Q: What is the target, and where does the binder sit?

A: It is the sulfur carrier subunit of molybdopterin synthase from Actinomycetota. The site spans a face of beta strands, nearby loops and the C-terminal tail. All structures and binding changes here are computed predictions, not experimental observations.

Q: The target sequence is: MSEVRVRLFAAARETAGRAHDTVDPAQAATVEEACAVLRARYGPGFAAVLDASRVWVNGDEPEAGGATPLGPGDELAVLPPVSGGAGPSR

The starting 67-residue minibinder is: DEIIELAKEFFTPEEVEEIRDFIENFLRRRGLSPKSKKGKRIIRRNFRRIIAATTDDEEIAEKLLAQ

The two are predicted to dock like this:
Amino acid sequence: MSEVRVRLFAAARETAGRAHDTVDPAQAATVEEACAVLRARYGPGFAAVLDASRVWVNGDEPEAGGATPLGPGDELAVLPPVSGGAGPSR
Amino acid sequence: DEIIELAKEFFTPEEVEEIRDFIENFLRRRGLSPKSKKGKRIIRRNFRRIIAATTDDEEIAEKLLAQ
Repeated sequence: MSEVRVRLFAAARETAGRAHDTVDPAQAATVEEACAVLRARYGPGFAAVLDASRVWVNGDEPEAGGATPLGPGDELAVLPPVSGGAGPSR
Repeated sequence: DEIIELAKEFFTPEEVEEIRDFIENFLRRRGLSPKSKKGKRIIRRNFRRIIAATTDDEEIAEKLLAQ
């Protein structure tokens, strides 16, 4: 396995038009570089969502934030703001 | 589990299962069973942190972070 897997949730899923994606770690050695690849792939609507999102790595919040290194087999979750409470969610 | 049920108010059932699987990858990388006491605690804690970090409801966020 040579790729970084990406899970897209909520508005990130909607603006990208898919729930899952991959990024080549040779093109994106850190979380911030992976985000740059994704912004270029999906355009400004997705980019605005991503900029408001939390990005987690391998099941946990990354200590180094955007500078967190990525390698083959790693996994990202893009977690945008979501509305809570009774009724509006999907 | 109370926190996982709360997550369903913010995410679809499919998304809740994907979040769970994502957190379980953390456990697998550490050699921890998701069924162990420590594994269950980490799953609940990371669900709580995700909800607190992503909700627009300030009251819910405050309650979750106070724990």

In the binder's helix 3, Asn46 rests on target Trp56 and hydrogen-bonds to the Gly59 backbone. Is Asn46 to Gln expected to enhance or reduce affinity?

A: It is expected to enhance it, and this mutant becomes the baseline. Gln46 leaves Trp56 but keeps the Gly59 bond and adds one to target Asp60. The extra methylene probably lets the amide reach both partners.

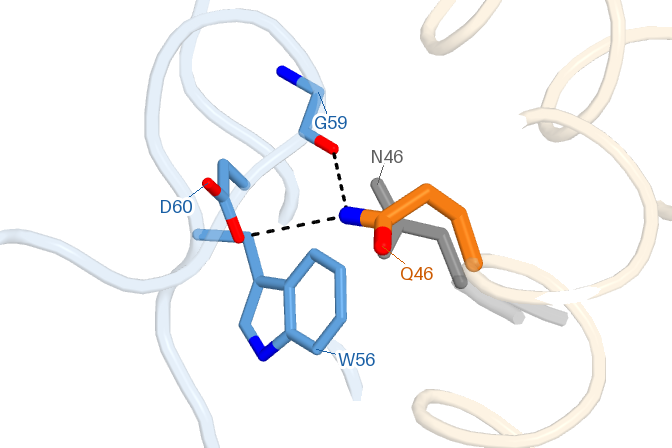
Asn46 to Gln is shown with the old side chain gray, the new one orange, and target Trp56, Gly59 and Asp60 blue. Dashes in these pictures mark polar contacts in a single prediction; only those that persist from model to model count as bonds in the text.

Q: Binder Glu14, in helix 2, forms a salt bridge with target Arg13, while Gln46 bonds to target Gly59 and Asp60. Does Glu14 to Asp with Gln46 to Phe reduce binding?

A: Yes, predicted binding falls sharply. Asp14 has no steady partner, Phe46 lies against target Trp56 and Gly59, and the binder shifts position. Lost polar bonds at either site could be responsible.

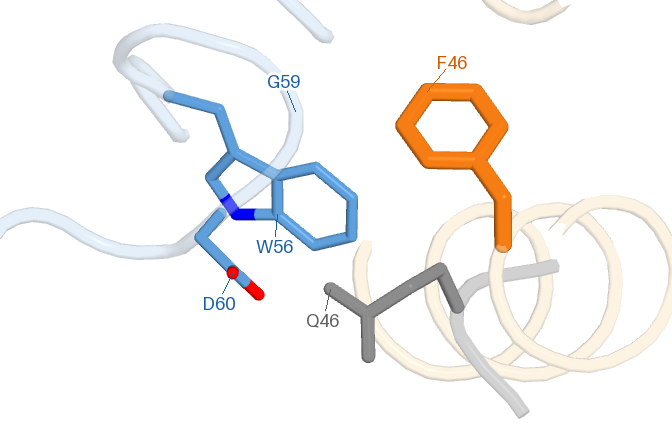
Gln46 to Phe is shown beside target Trp56, Gly59 and Asp60.

Q: Binder Phe22, in helix 2, covers target Arg7, Trp56 through Gly59, and Glu75 through Ala77. Suppose Phe22 to Thr joins Glu14 to Trp, replacing that partner of target Arg13. This mutant and the baseline bind about equally: true or false?

A: False; it is predicted to bind far worse. Trp14 makes no lasting contact, and Thr22 only hydrogen-bonds to target Arg7 and touches Asn58. Threonine may be too small and polar here, though either substitution could carry the cost.

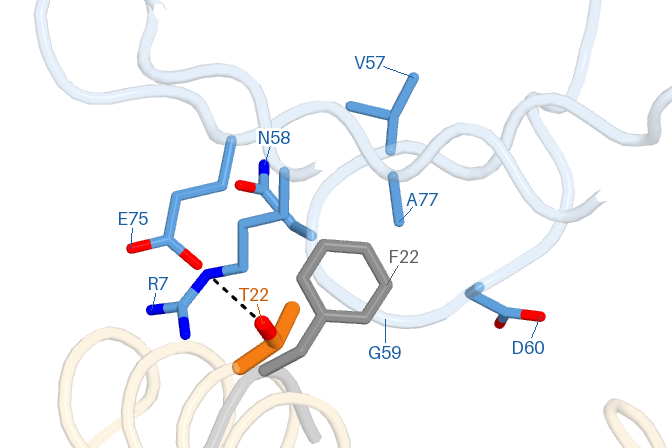
Phe22 to Thr is shown with target residues including Arg7, Asn58 and Ala77.

Q: Does Phe22 to Met alone, on that same broad patch, make the association less stable?

A: No, modelled stability is about the same, and the baseline stays. Met22 touches just target Arg7, Gly59 and Ala77, suggesting that a flexible hydrophobic chain can stand in for the ring.

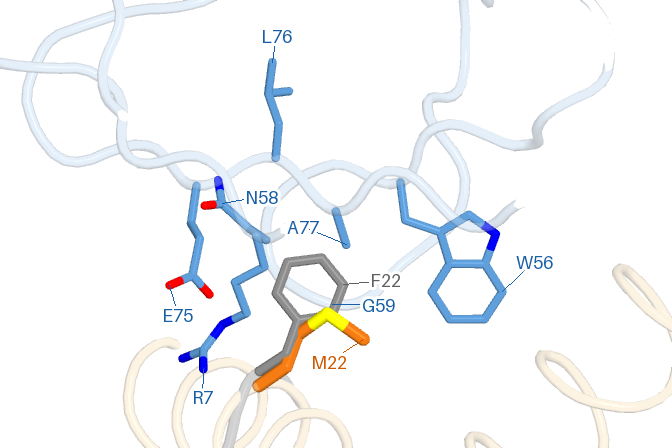
Phe22 to Met is shown with target residues including Arg7, Gly59 and Ala77.

Q: Binder Phe10, in helix 1, lies along target Val82, Ser83 and Gly84, and its loop neighbor Phe11 also meets Val82. Should Phe10 to Ile with Phe11 to Trp enhance or reduce affinity?

A: Neither is expected, and the pair is not kept. Ile10 touches only Val82, which Trp11 merely grazes. This stretch of tail seems tolerant of different hydrophobic shapes.

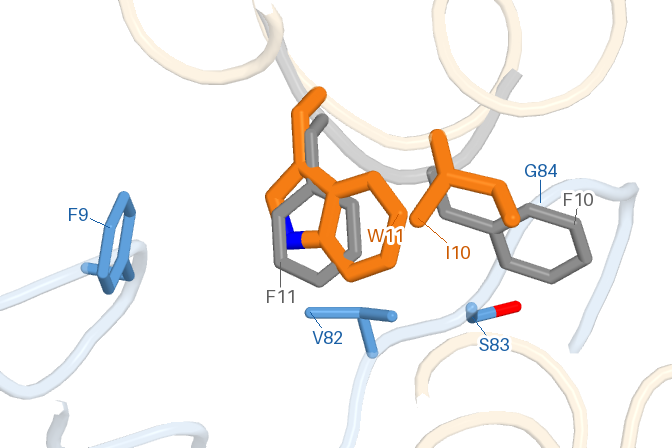
Phe10 to Ile and Phe11 to Trp are shown near target Phe9, Val82, Ser83 and Gly84.

Q: Binder Glu9, in helix 1, brushes target Ser83 through Gly85, and Phe22 still covers its patch. Does Glu9 to Ala with Phe22 to Met reduce binding?

A: No, predicted binding holds, leaving the baseline unchanged. Ala9 makes a backbone-to-backbone hydrogen bond with target Gly85, and Met22 touches target Gly59 and Ala77. The glutamate side chain probably contributes little.

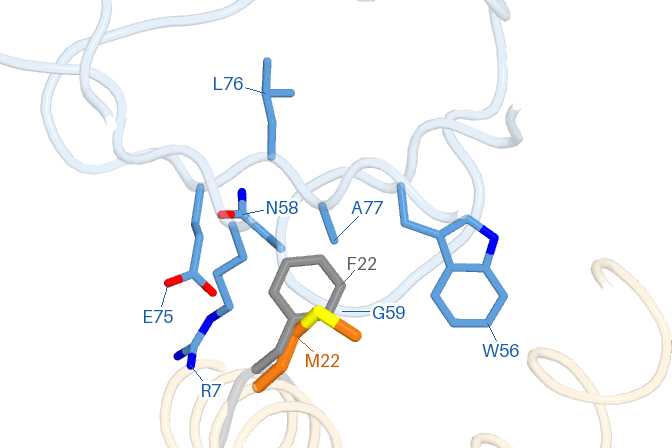
Phe22 to Met is shown among target residues including Trp56, Gly59 and Ala77.

Q: Binder Ala53, in helix 3, touches target Arg54. A mutant combining Ala53 to Gln with Phe22 to Met binds about as well as the baseline: true or false?

A: False; it is predicted to bind better, and both substitutions enter the baseline. Gln53 nestles against target Arg54, Trp56 and Glu61, hydrogen-bonding to each, while Met22 meets target Arg7 and Ala77. Since Met22 alone is neutral, the gain likely comes from Gln53, whose amide can both donate and accept hydrogen bonds.

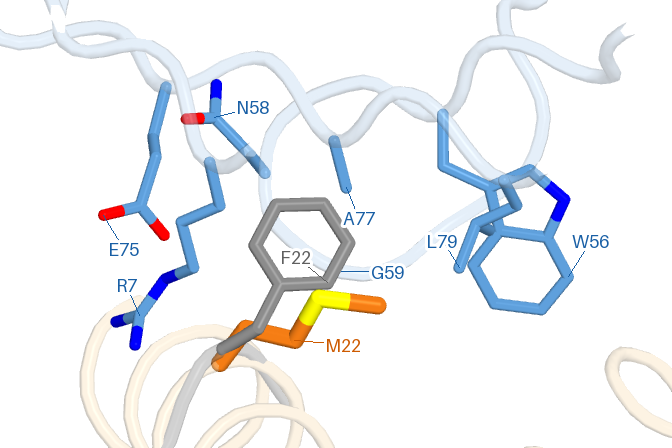
Phe22 to Met is shown with target residues including Arg7, Ala77 and Leu79.

Q: Binder Glu18, in helix 2, pairs with target Arg7, touches Phe9 and hydrogen-bonds to His20. Does Glu18 to Trp make the association less stable?

A: Yes, the modelled association weakens. Trp18 lies against target Arg7, Phe9, Ala19 and His20, but that packing apparently cannot replace the salt bridge and hydrogen bonds.

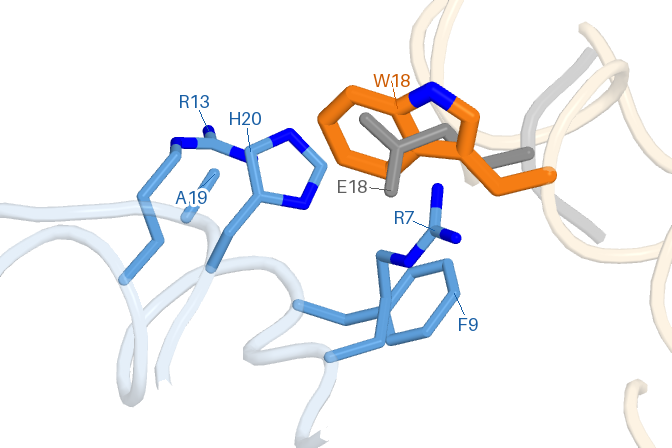
Glu18 to Trp is shown with target Arg7, Phe9, Arg13, Ala19 and His20.

Q: Binder Glu9 only skims the target's tail between Ser83 and Pro88. Is Glu9 to Trp expected to raise or lower affinity?

A: It is expected to do neither, so Glu9 stays. Trp9 rests on target Gly87 and Pro88, but contact with a glycine-rich, probably mobile tail may be worth little.

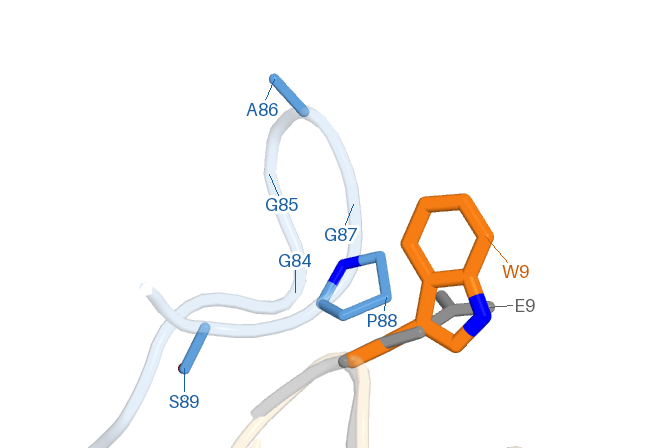
Glu9 to Trp is shown beside target Gly84 through Ser89.

Q: Binder Gln46 contacts target Trp56, Gly59 and Asp60, and binder Gln53 bonds to target Arg54, Trp56 and Glu61. Does Gln46 to Arg with Gln53 to Arg reduce binding?

A: Yes, predicted binding drops greatly, although Arg46 forms a salt bridge with target Asp60, and Arg53 with target Glu61. Several glutamine hydrogen bonds vanish, so matching charges may not make up for the amides' fit. The two effects cannot be separated.

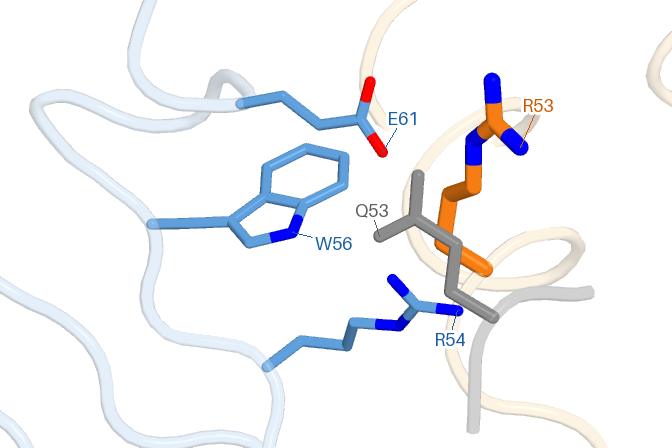
Gln53 to Arg is shown with target Arg54, Trp56 and Glu61.

Q: Binder Asp21, in helix 2, forms a salt bridge with target Arg7, and Ile50, in helix 3, sits on target Trp56 and Leu79. Asp21 to Ser with Ile50 to Tyr leaves binding about equal: true or false?

A: False; computed binding is far worse. Ser21 hardly reaches Arg7, while Tyr50 keeps the isoleucine's partners. The missing charge, the bulkier ring or both may be responsible.

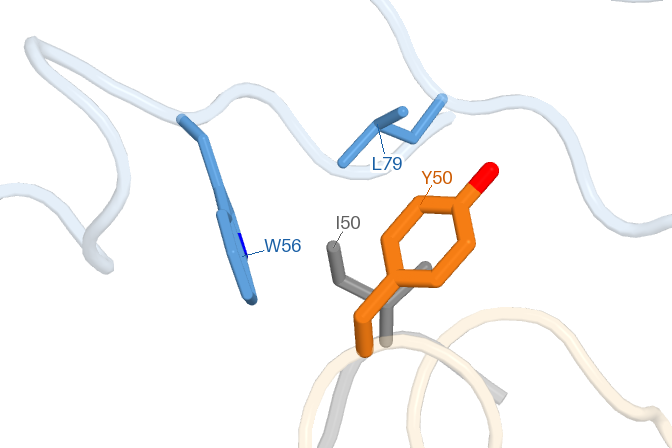
Ile50 to Tyr is shown against target Trp56 and Leu79.

Q: Does Gln53 to Trp alone, replacing the amide bonded to target Arg54, Trp56 and Glu61, destabilize the association?

A: Yes, it is predicted to be much less stable. Trp53 touches Arg54 and Glu61 without any hydrogen bonds, which suggests that polar bonding matters more than bulk here.

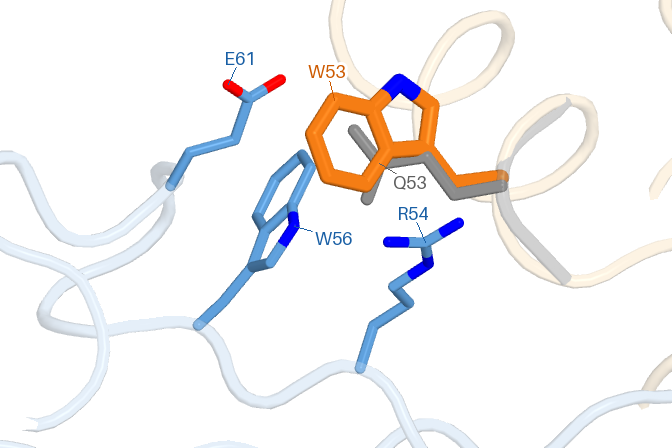
Gln53 to Trp is shown with target Arg54, Trp56 and Glu61.

Q: Binder Ile19, in helix 2, touches target Phe9. Asp56, in a binder loop, hydrogen-bonds to target Ser83 and, backbone to backbone, Val82. Should Ile19 to Leu with Asp56 to Thr enhance or reduce affinity?

A: It is expected to enhance it, and both join the baseline. Leu19 stays on Phe9. Thr56 gives up Ser83, keeps the backbone bond, adds another to the Val82 backbone and leans on target Pro81. Threonine may suit this nonpolar stretch better, though neither substitution is tested alone.

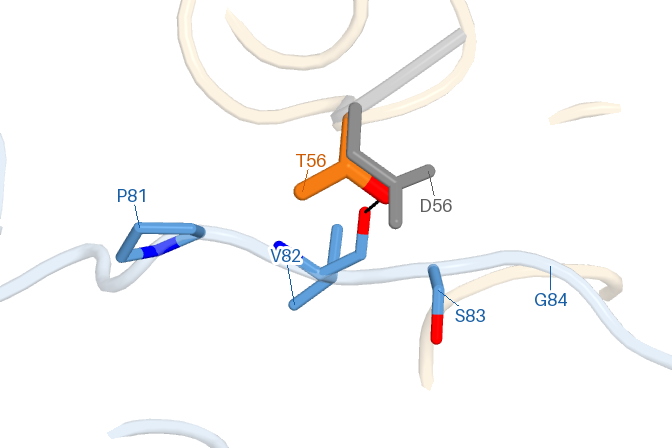
Asp56 to Thr is shown beside target Pro81 through Gly84.

Q: Binder Ile50 sits on target Trp56 and Leu79. Thr54, in the same helix, touches Leu79 and shares a backbone hydrogen bond with target Val82. Does Ile50 to Leu with Thr54 to Val reduce binding?

A: No, computed binding holds, and the baseline stays. Those contacts persist, and Val54 adds packing against target Arg54 and Val82. Similar side-chain sizes probably preserve the fit.

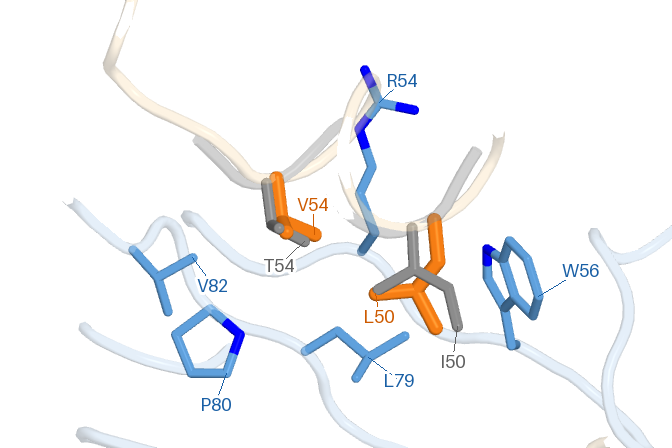
Ile50 to Leu and Thr54 to Val are shown with target Arg54, Trp56, Leu79, Pro80 and Val82.

Q: Binder Ile60, in helix 4, has no steady contact with the target. The Ile60 to Ala mutant binds about as well as the baseline: true or false?

A: False; it is predicted to bind worse. Ala60 has no target partner either, so direct contacts do not explain this. Binder Thr56 loses a hydrogen bond to target Val82, hinting that Ile60 supports that binder loop.

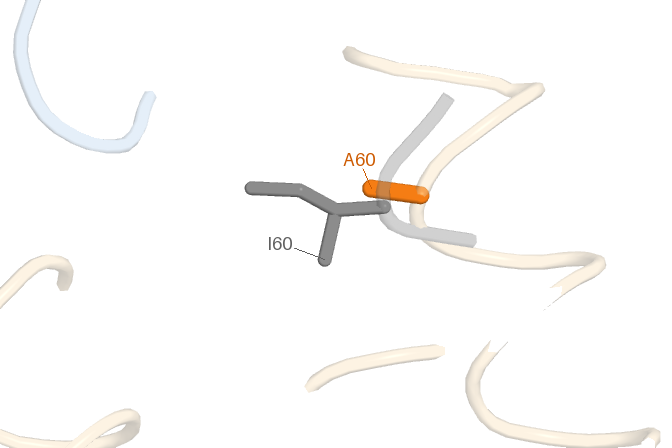
Ile60 to Ala is shown with no target residue close enough to draw.

Q: Binder Glu18 now pairs with target Arg7 and Arg13 and contacts Phe9 and His20, while Ile50 remains on target Trp56 and Leu79. Does Glu18 to Asp with Ile50 to Leu make the association less stable?

A: No, predicted stability is about the same, and neither is carried forward. Both new residues keep those partners, so the shorter acid apparently still reaches the arginines.

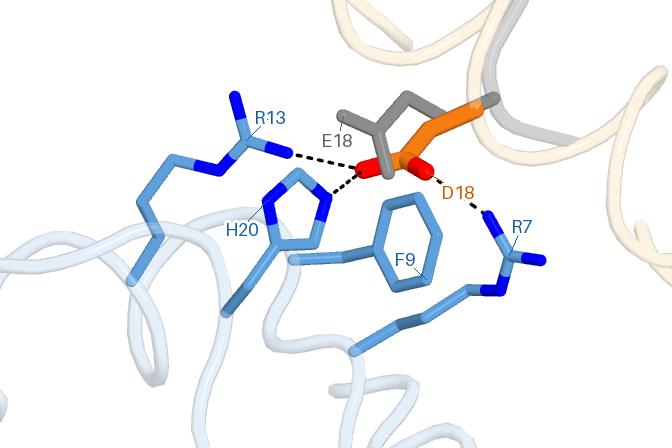
Glu18 to Asp is shown with target Arg7, Phe9, Arg13 and His20.

Q: Binder Thr54 contacts target Leu79 and Val82, and Thr55, in the following binder loop, just grazes Val82. Is Thr54 to Val with Thr55 to Val expected to enhance or reduce affinity?

A: It is expected to reduce it. Val54 keeps its backbone bond and packs against both partners, and Val55 still only grazes, so the contacts offer no explanation. The earlier tolerance of Val54 points tentatively to position 55.

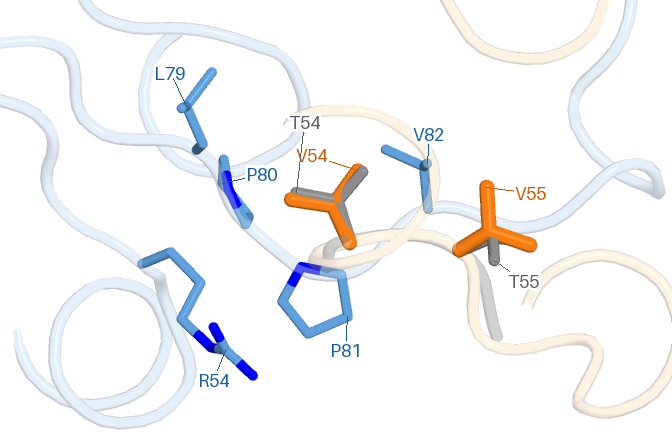
Thr54 to Val and Thr55 to Val are shown near target Arg54 and Leu79 through Val82.

Q: Which design is best overall?

A: The one carrying Ile19 to Leu, Phe22 to Met, Asn46 to Gln, Ala53 to Gln and Asp56 to Thr. It is predicted to bind far better than the start, with a confidently modelled interface. Its sequence is: DEIIELAKEFFTPEEVEELRDMIENFLRRRGLSPKSKKGKRIIRRQFRRIIAQTTTDEEIAEKLLAQ

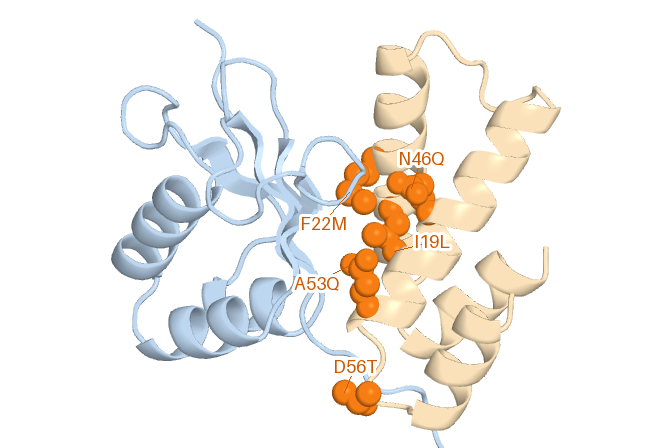
The final complex is shown with the target pale blue, the binder pale orange and the changed side chains as orange spheres.

Q: What does this target want from a binder?

A: The predictions favor glutamines at binder positions 46 and 53, hydrogen-bonding to the target stretch from Arg54 to Glu61. They favor an acid at 18, and probably 21, facing target Arg7. Moderately sized hydrophobic side chains fill the middle: leucine at 19 on target Phe9, methionine or phenylalanine at 22 on target Ala77, and isoleucine or leucine at 50 on target Trp56 and Leu79. Binder Thr54 and Thr56 hold the backbone of target Val82.

They disfavor tryptophan at binder positions 18 or 53, and alanine at 60, even though it lies outside the interface. Paired substitutions warn, less specifically, against arginines at 46 and 53, phenylalanine at 46, threonine at 22, tyrosine at 50 and valine at 55.